Shaping a minibinder for a DUF3710 protein

A phenylalanine sits on a helix near the end of this target, forming a greasy patch with leucines from that helix and a nearby strand. The target is a DUF3710 domain-containing protein from a Geodermatophilaceae bacterium, possibly just one domain of it, and the binder has 63 residues. Every structure and effect described here is computed, with no binding measurements involved.

Target: MPFGRKRRLDRSARERGVAPDVEDRHHDDEREATTGPYDVDDVAEEGPERIDFGAMLIPKSAGNDLRVSLDAKGRVVSVSIHRDGSAMQIGAYAAPRDGSVWPDLRPELASSISSQGGAAVEGKGPFGSELHAQLAATPEAATSAGTAAKAARAASANRRPARFIGVDGPRWFLRAVLTGPAATDEAAAAPLLETLREVIVVRGSDPRPVREALTLKLPAELAEQFGQVADADPDKPPSAPTITI

Starting binder: QDKLERFAEVEEKKKNVRRDYYRLTILIGGRRYPVVIIVVMPLGSRRINKNARILIILRLLPQ

A model of the two together, with the target as the first chain:
Amino acid sequence: MPFGRKRRLDRSARERGVAPDVEDRHHDDEREATTGPYDVDDVAEEGPERIDFGAMLIPKSAGNDLRVSLDAKGRVVSVSIHRDGSAMQIGAYAAPRDGSVWPDLRPELASSISSQGGAAVEGKGPFGSELHAQLAATPEAATSAGTAAKAARAASANRRPARFIGVDGPRWFLRAVLTGPAATDEAAAAPLLETLREVIVVRGSDPRPVREALTLKLPAELAEQFGQVADADPDKPPSAPTITI
Amino acid sequence: QDKLERFAEVEEKKKNVRRDYYRLTILIGGRRYPVVIIVVMPLGSRRINKNARILIILRLLPQ
């Protein structure tokens, strides 16, 4: 039984491209610069129109609702995209110049989910490794249980699916959390993931602690309208607009 | 601080709060977008204060 036949088969397999082995956790941790989400310095001139939230430029995708949470001072706390009963919360964070965040954060997050009564397993998706989780119910959802033991059981019994996606970029880390149907149904996730693919991260040059959230801002047009709402006296009836002839 | 809490839904309906709704249209890049601004405050509040939470919903519609 000649082994030379096997050596020839090995060369043929190389020339035809060997069927890929399971890879490649190193490949999962690296993104190609030609596919998004993008660093602002890597974007081609062609692309969808985007809305400027400071550290994130979010594509204008028809059928999406953008939901922006603010604190009392008008600072942006979070941005979510809602579509067809699904949601995707997107956050941008500082990352090291010569490293990545997601490979280390992913097991920490899975551990945190488990410690709170949930469960998480790793999976692979279009952006690399991700977590597929069942989150325990929040304490507010469980408060009707009446005791700490009842609250803990209610939290475990009312788990919610969630899908965590991380993308490392130059000095930034982008995290997306899908909930609703998109957490478990790839057809429901697809349009949200297409939106995620087109997000641009604007890291800026300011030093920031690793994993600190990057500063988000309202678009100027929204900031103007919110300023008018914040200055309004809610006890006064709406006045007619002043018209100058 | 709690990064996991940052993906909790902000618009949870709680008792003992006042909700003020503002419905408007804005222009971004020459296109009109419907917007809802929701200001959530403790009952008895008259103006936005340190305890307020704000949610802005911008709807992306085909034109």

That phenylalanine is Phe226. At the start, the binder's fourth strand pairs with the target strand running from Leu66 to Leu70, while its second strand lies against the helix. This design is the first lead.

Honestly, the L24K mutant looks like an improvement in predicted binding. Leu24, on the binder's second strand, rests against target Gln225. Lysine keeps that contact and hydrogen-bonds to Gln225 and Gln228, which plausibly suits this polar stretch of helix. The pose also shifts, giving binder Leu4 new contacts, so the gain may not be purely local. L24K becomes the current lead.

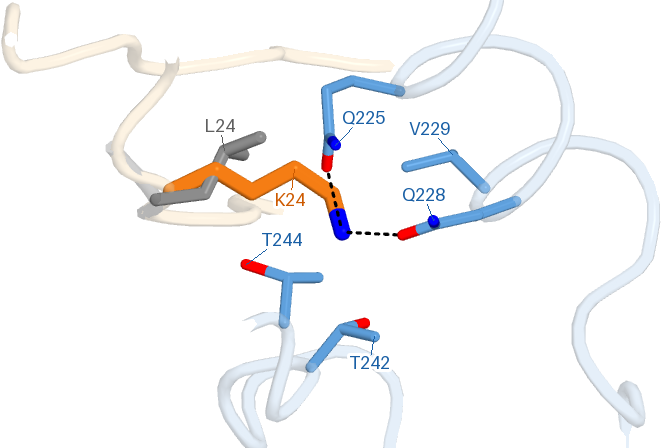
L24K beside Gln225 and Gln228, with the old side chain in gray, the new one in orange and target residues in blue. The close-ups each come from a single predicted structure, whose polar contacts are dashed; the discussion ignores those that don't recur across predictions.

Following R46N, predicted binding is reduced. In the current lead, the binder's loop residue Arg46 only grazes target Pro234 and Asp235, and asparagine makes no lasting contact. Losing a long, positive side chain near an aspartate may be the cost.

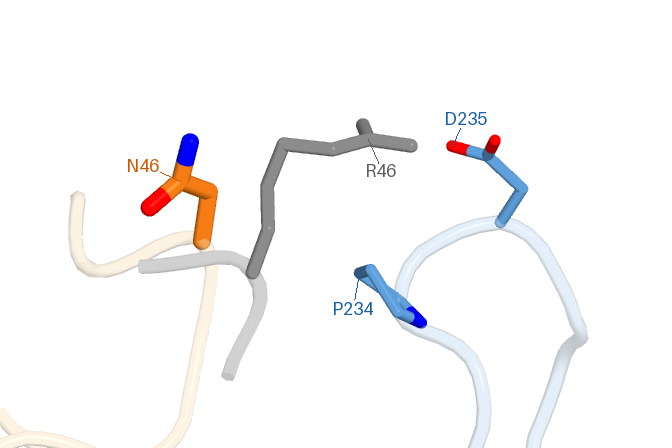
R46N with target Pro234 and Asp235.

The next substitution is N49D, and the modelled hold is neither tighter nor looser. Either side chain merely brushes target Ala72 from a binder loop, so the added charge has little to act on. The lead stays.

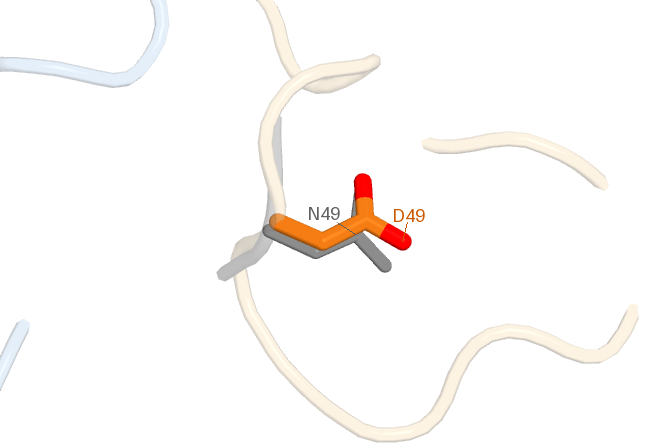
N49D, with no target residue near enough to draw.

So, F7M + N49Y + A52W + L58R versus the current lead: the mutant is predicted to bind far more weakly. The model cannot place it reliably. In the lead, binder Phe7 nestles against target Leu135, Phe164 and Val177, Leu58 pairs with and leans on target Leu66, and positions 49 and 52 hardly reach the target. Arginine in place of Leu58 could disturb a nonpolar contact, but no substitution can be singled out.

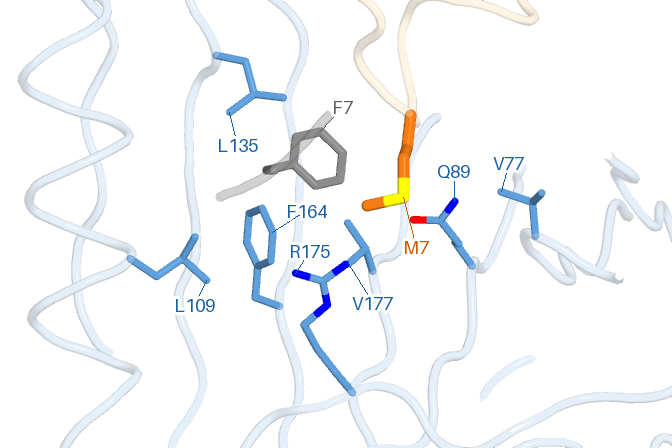
F7M near target Leu135, Phe164 and Val177, with the mutant laid onto the earlier design's pose.

For E11D, the predicted binding outlook is positive. Glu11, on the binder's first strand, has no stable partner. In a shifted pose, Asp11 pairs its backbone with target Ile243 and Ile245 and touches Thr244, while binder Glu9 bonds to Thr242 and Ile243. Binder Leu4 moves over to target Gln228. The shorter side chain seems to favor pairing with the target's tail, though backbone bonds alone don't explain why. E11D joins the lead.

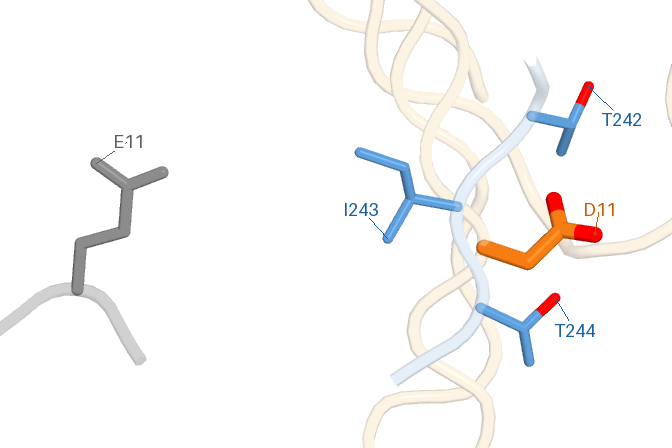
E11D with target Thr242, Ile243 and Thr244, the old binder laid onto the new pose.

Under L4Y + D11E + R23K + I56L, computed affinity drops steeply. The pose shifts, and binder positions 9 to 11 lose their grip on the tail. Tyr4 lands on target Arg175, away from the helix, while Leu56 keeps isoleucine's contacts and position 23 stays unengaged. Undoing E11D is a likely contributor, given its effect alone.

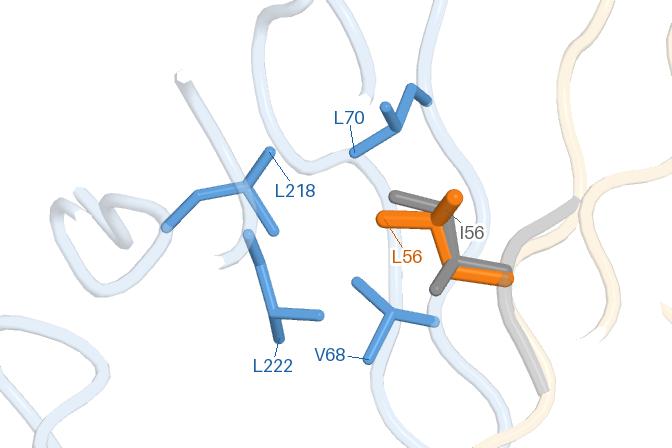
I56L among target Val68, Leu70, Leu218 and Leu222.

The K24V + I26Q + P34L + N51D mutant looks like a step forward in the model. Lys24 has only a faint contact with the helix by now, and valine settles against target Gln225. Where Ile26 simply touched Gln225, glutamine hydrogen-bonds to it and reaches Glu221. Binder positions 34 and 51 stay off the interface, while binder Ile28 moves onto target Ile51 and Leu222. A better fit along the second strand is plausible, but the credit belongs to the group, and all four carry forward.

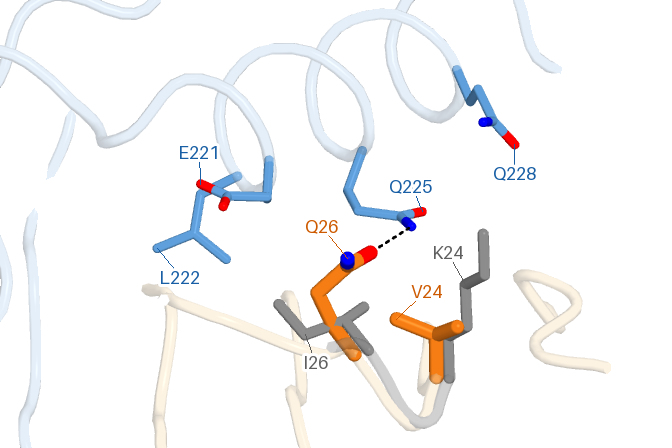
I26Q and K24V facing target Glu221, Leu222, Gln225 and Gln228.

With L4F, binding is expected to weaken. Phenylalanine touches target Gln228 and Val229 just as leucine does, but binder Glu5 loses its hydrogen bond to target Ser239. The ring may nudge its neighbor out of place.

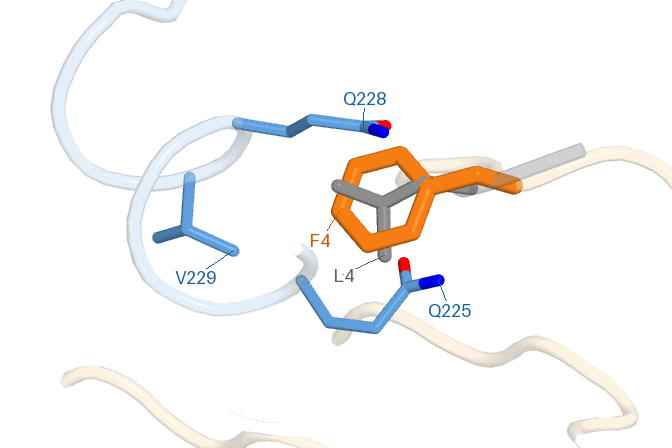
L4F beside target Gln225, Gln228 and Val229.

Swap in R6W, and the modelled hold is looser. Binder Arg6 hydrogen-bonds to the backbone of target Lys236 and pairs with Ser239. Tryptophan keeps no stable contact, the pose shifts, and binder Leu4 and Glu5 lose their partners too. A bulky ring probably fits this loop poorly.

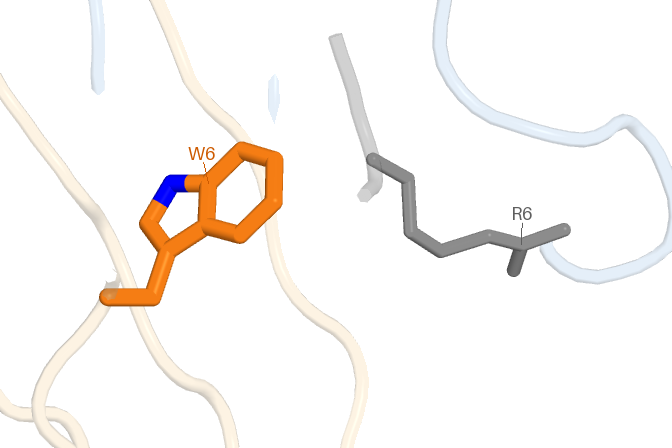
R6W, with the old binder laid onto the new pose and no target residue near enough to draw.

Against the current lead, E12I + Q26M + L27I + A52E is predicted to bind much more weakly. Binder position 12 loses target Ile245, and Met26 spreads over the helix without glutamine's hydrogen bond to Gln225. Position 27 still only skims Glu221, and Glu52 meets target Ser69. The pose shifts and the binder's N-terminal contacts suffer, though the blame cannot be divided.

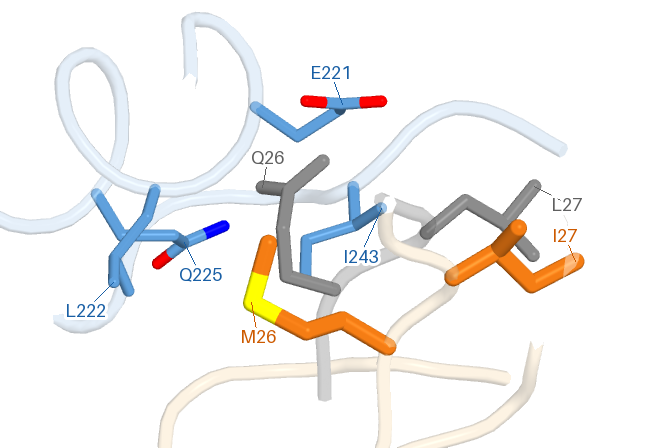
Q26M and L27I with target Glu221, Leu222, Gln225 and Ile243.

For I56F, the predicted outlook is neutral. Both residues pair with target Val68 and touch Leu70. The ring trades Leu218 for Leu222 and Phe226, while binder Ile48 gives up Phe226 and Ile54 gives up Leu70. The greasy patch appears to be shared out differently for no net gain, and Ile56 stays.

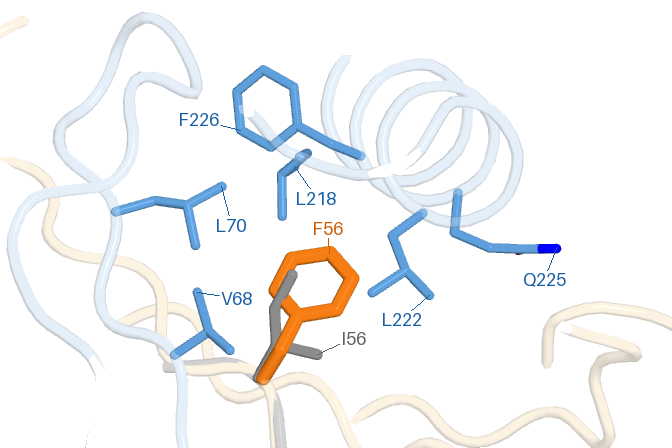
I56F among target Val68, Leu70, Leu218, Leu222 and Phe226.

Under L55F, computed affinity falls. Leu55, on the binder's fourth strand, lies along target Arg67, whereas phenylalanine turns to Ser69. Binder Glu9 and Lys13 also lose bonds to the tail, which the local change doesn't readily explain.

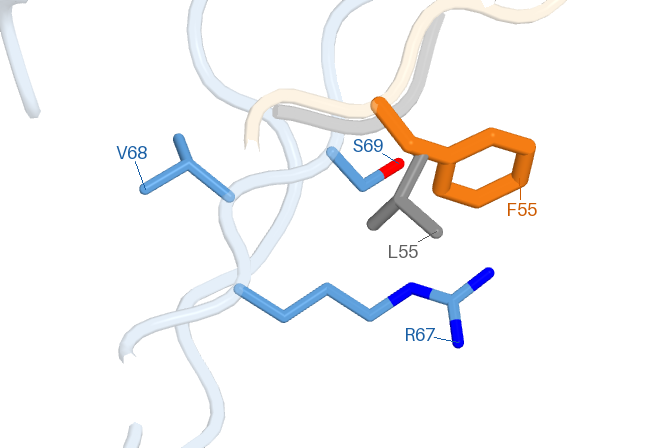
L55F beside target Arg67, Val68 and Ser69.

In the model, I54T looks like a wash. Threonine keeps isoleucine's backbone pairing with target Leu70 and its contacts with Leu70 and Phe226, perhaps because both branch near the backbone. Target Ala72 gains a bond to binder Ala52 but loses Ile48. The lead is unchanged.

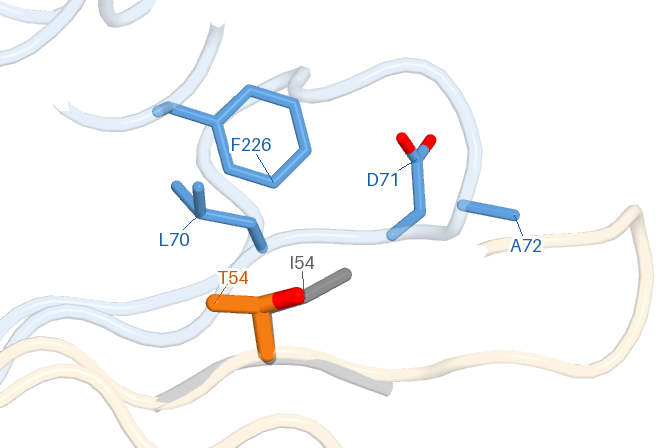
I54T with target Leu70, Asp71, Ala72 and Phe226.

Following R6K, predicted binding is essentially unaltered. Lysine lacks arginine's bond to target Lys236 but touches Pro238 and keeps a backbone bond to Ser239. Set beside tryptophan, this suggests that a flexible, positive side chain is enough. Arg6 stays.

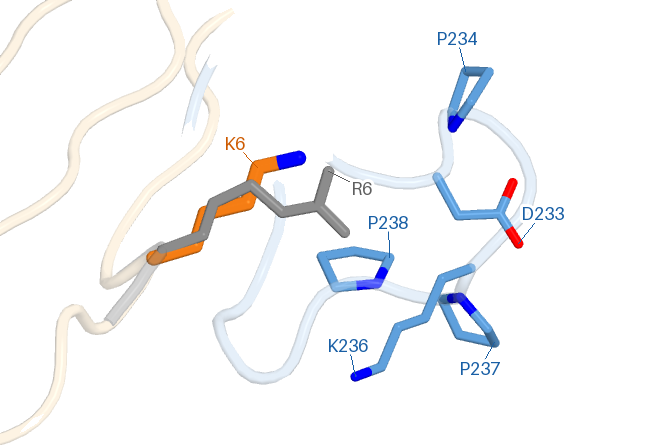
R6K near target Lys236, Pro237 and Pro238.

With I28V, the expected hold is about the same. Valine preserves the contacts with target Ile51 and Leu222 and the backbone bond to Lys60, and adds Pro219. Either branched side chain seems to serve, and the lead keeps isoleucine.

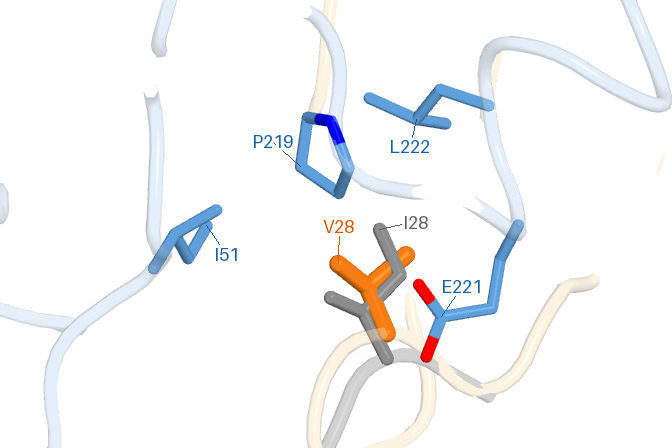
I28V among target Ile51, Pro219, Glu221 and Leu222.

So, Y22K versus the current lead: predicted binding is far weaker. Binder Tyr22 covers target Val229 and Ala232. Lysine keeps Val229 and hydrogen-bonds to Gln225 and Gln228, but Ala232 is lost, the pose shifts, and binder positions 4 to 6 shed contacts. The new bonds apparently cannot replace a broad ring on this nonpolar spot.

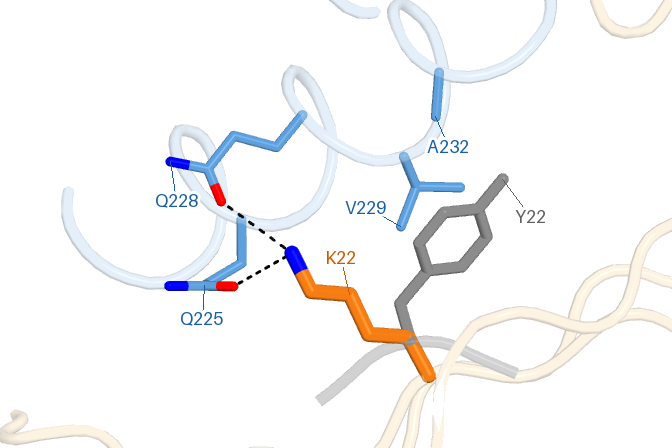
Y22K with target Gln225, Gln228, Val229 and Ala232.

The best design overall is the starting binder with E11D + L24V + I26Q + P34L + N51D. It is predicted to bind far better than the start, with a confidently modelled interface.

Final binder: QDKLERFAEVDEKKKNVRRDYYRVTQLIGGRRYLVVIIVVMPLGSRRINKDARILIILRLLPQ

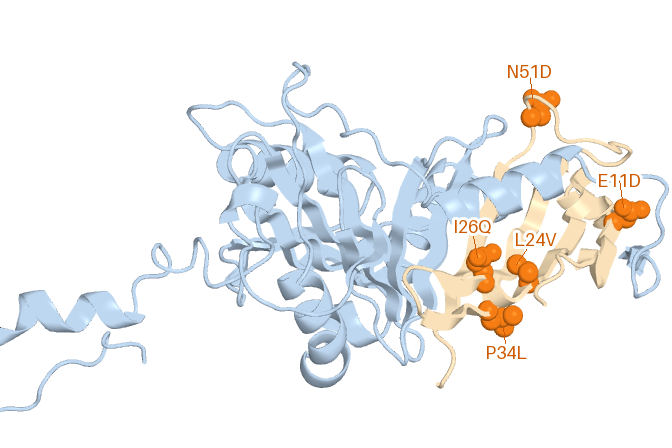
The final complex, with the target in pale blue, the binder in pale orange and side chains that differ from the start as orange spheres.

The predictions favor a binder that pairs with two target strands and covers the helix. Binder positions 54, 56 and 58 pair with target Leu70, Val68 and Leu66 and present mostly nonpolar side chains, with threonine tolerated at 54 and phenylalanine at 56. Positions 9 to 13 hold the target's tail, where aspartate at 11 does better than glutamate.

Along the helix, the models favor the ring of Tyr22 over target Val229 and Ala232, and a branched nonpolar residue at 28. Val24 and Gln26 face Gln225, though they are supported only as part of a group. The target's loop from Pro234 to Ser239 suits arginine at binder position 46 and arginine or lysine at 6. The predictions argue against aromatic rings at 4, 6 and 55, lysine at 22, asparagine at 46, and changes that loosen the first strand from the target's tail.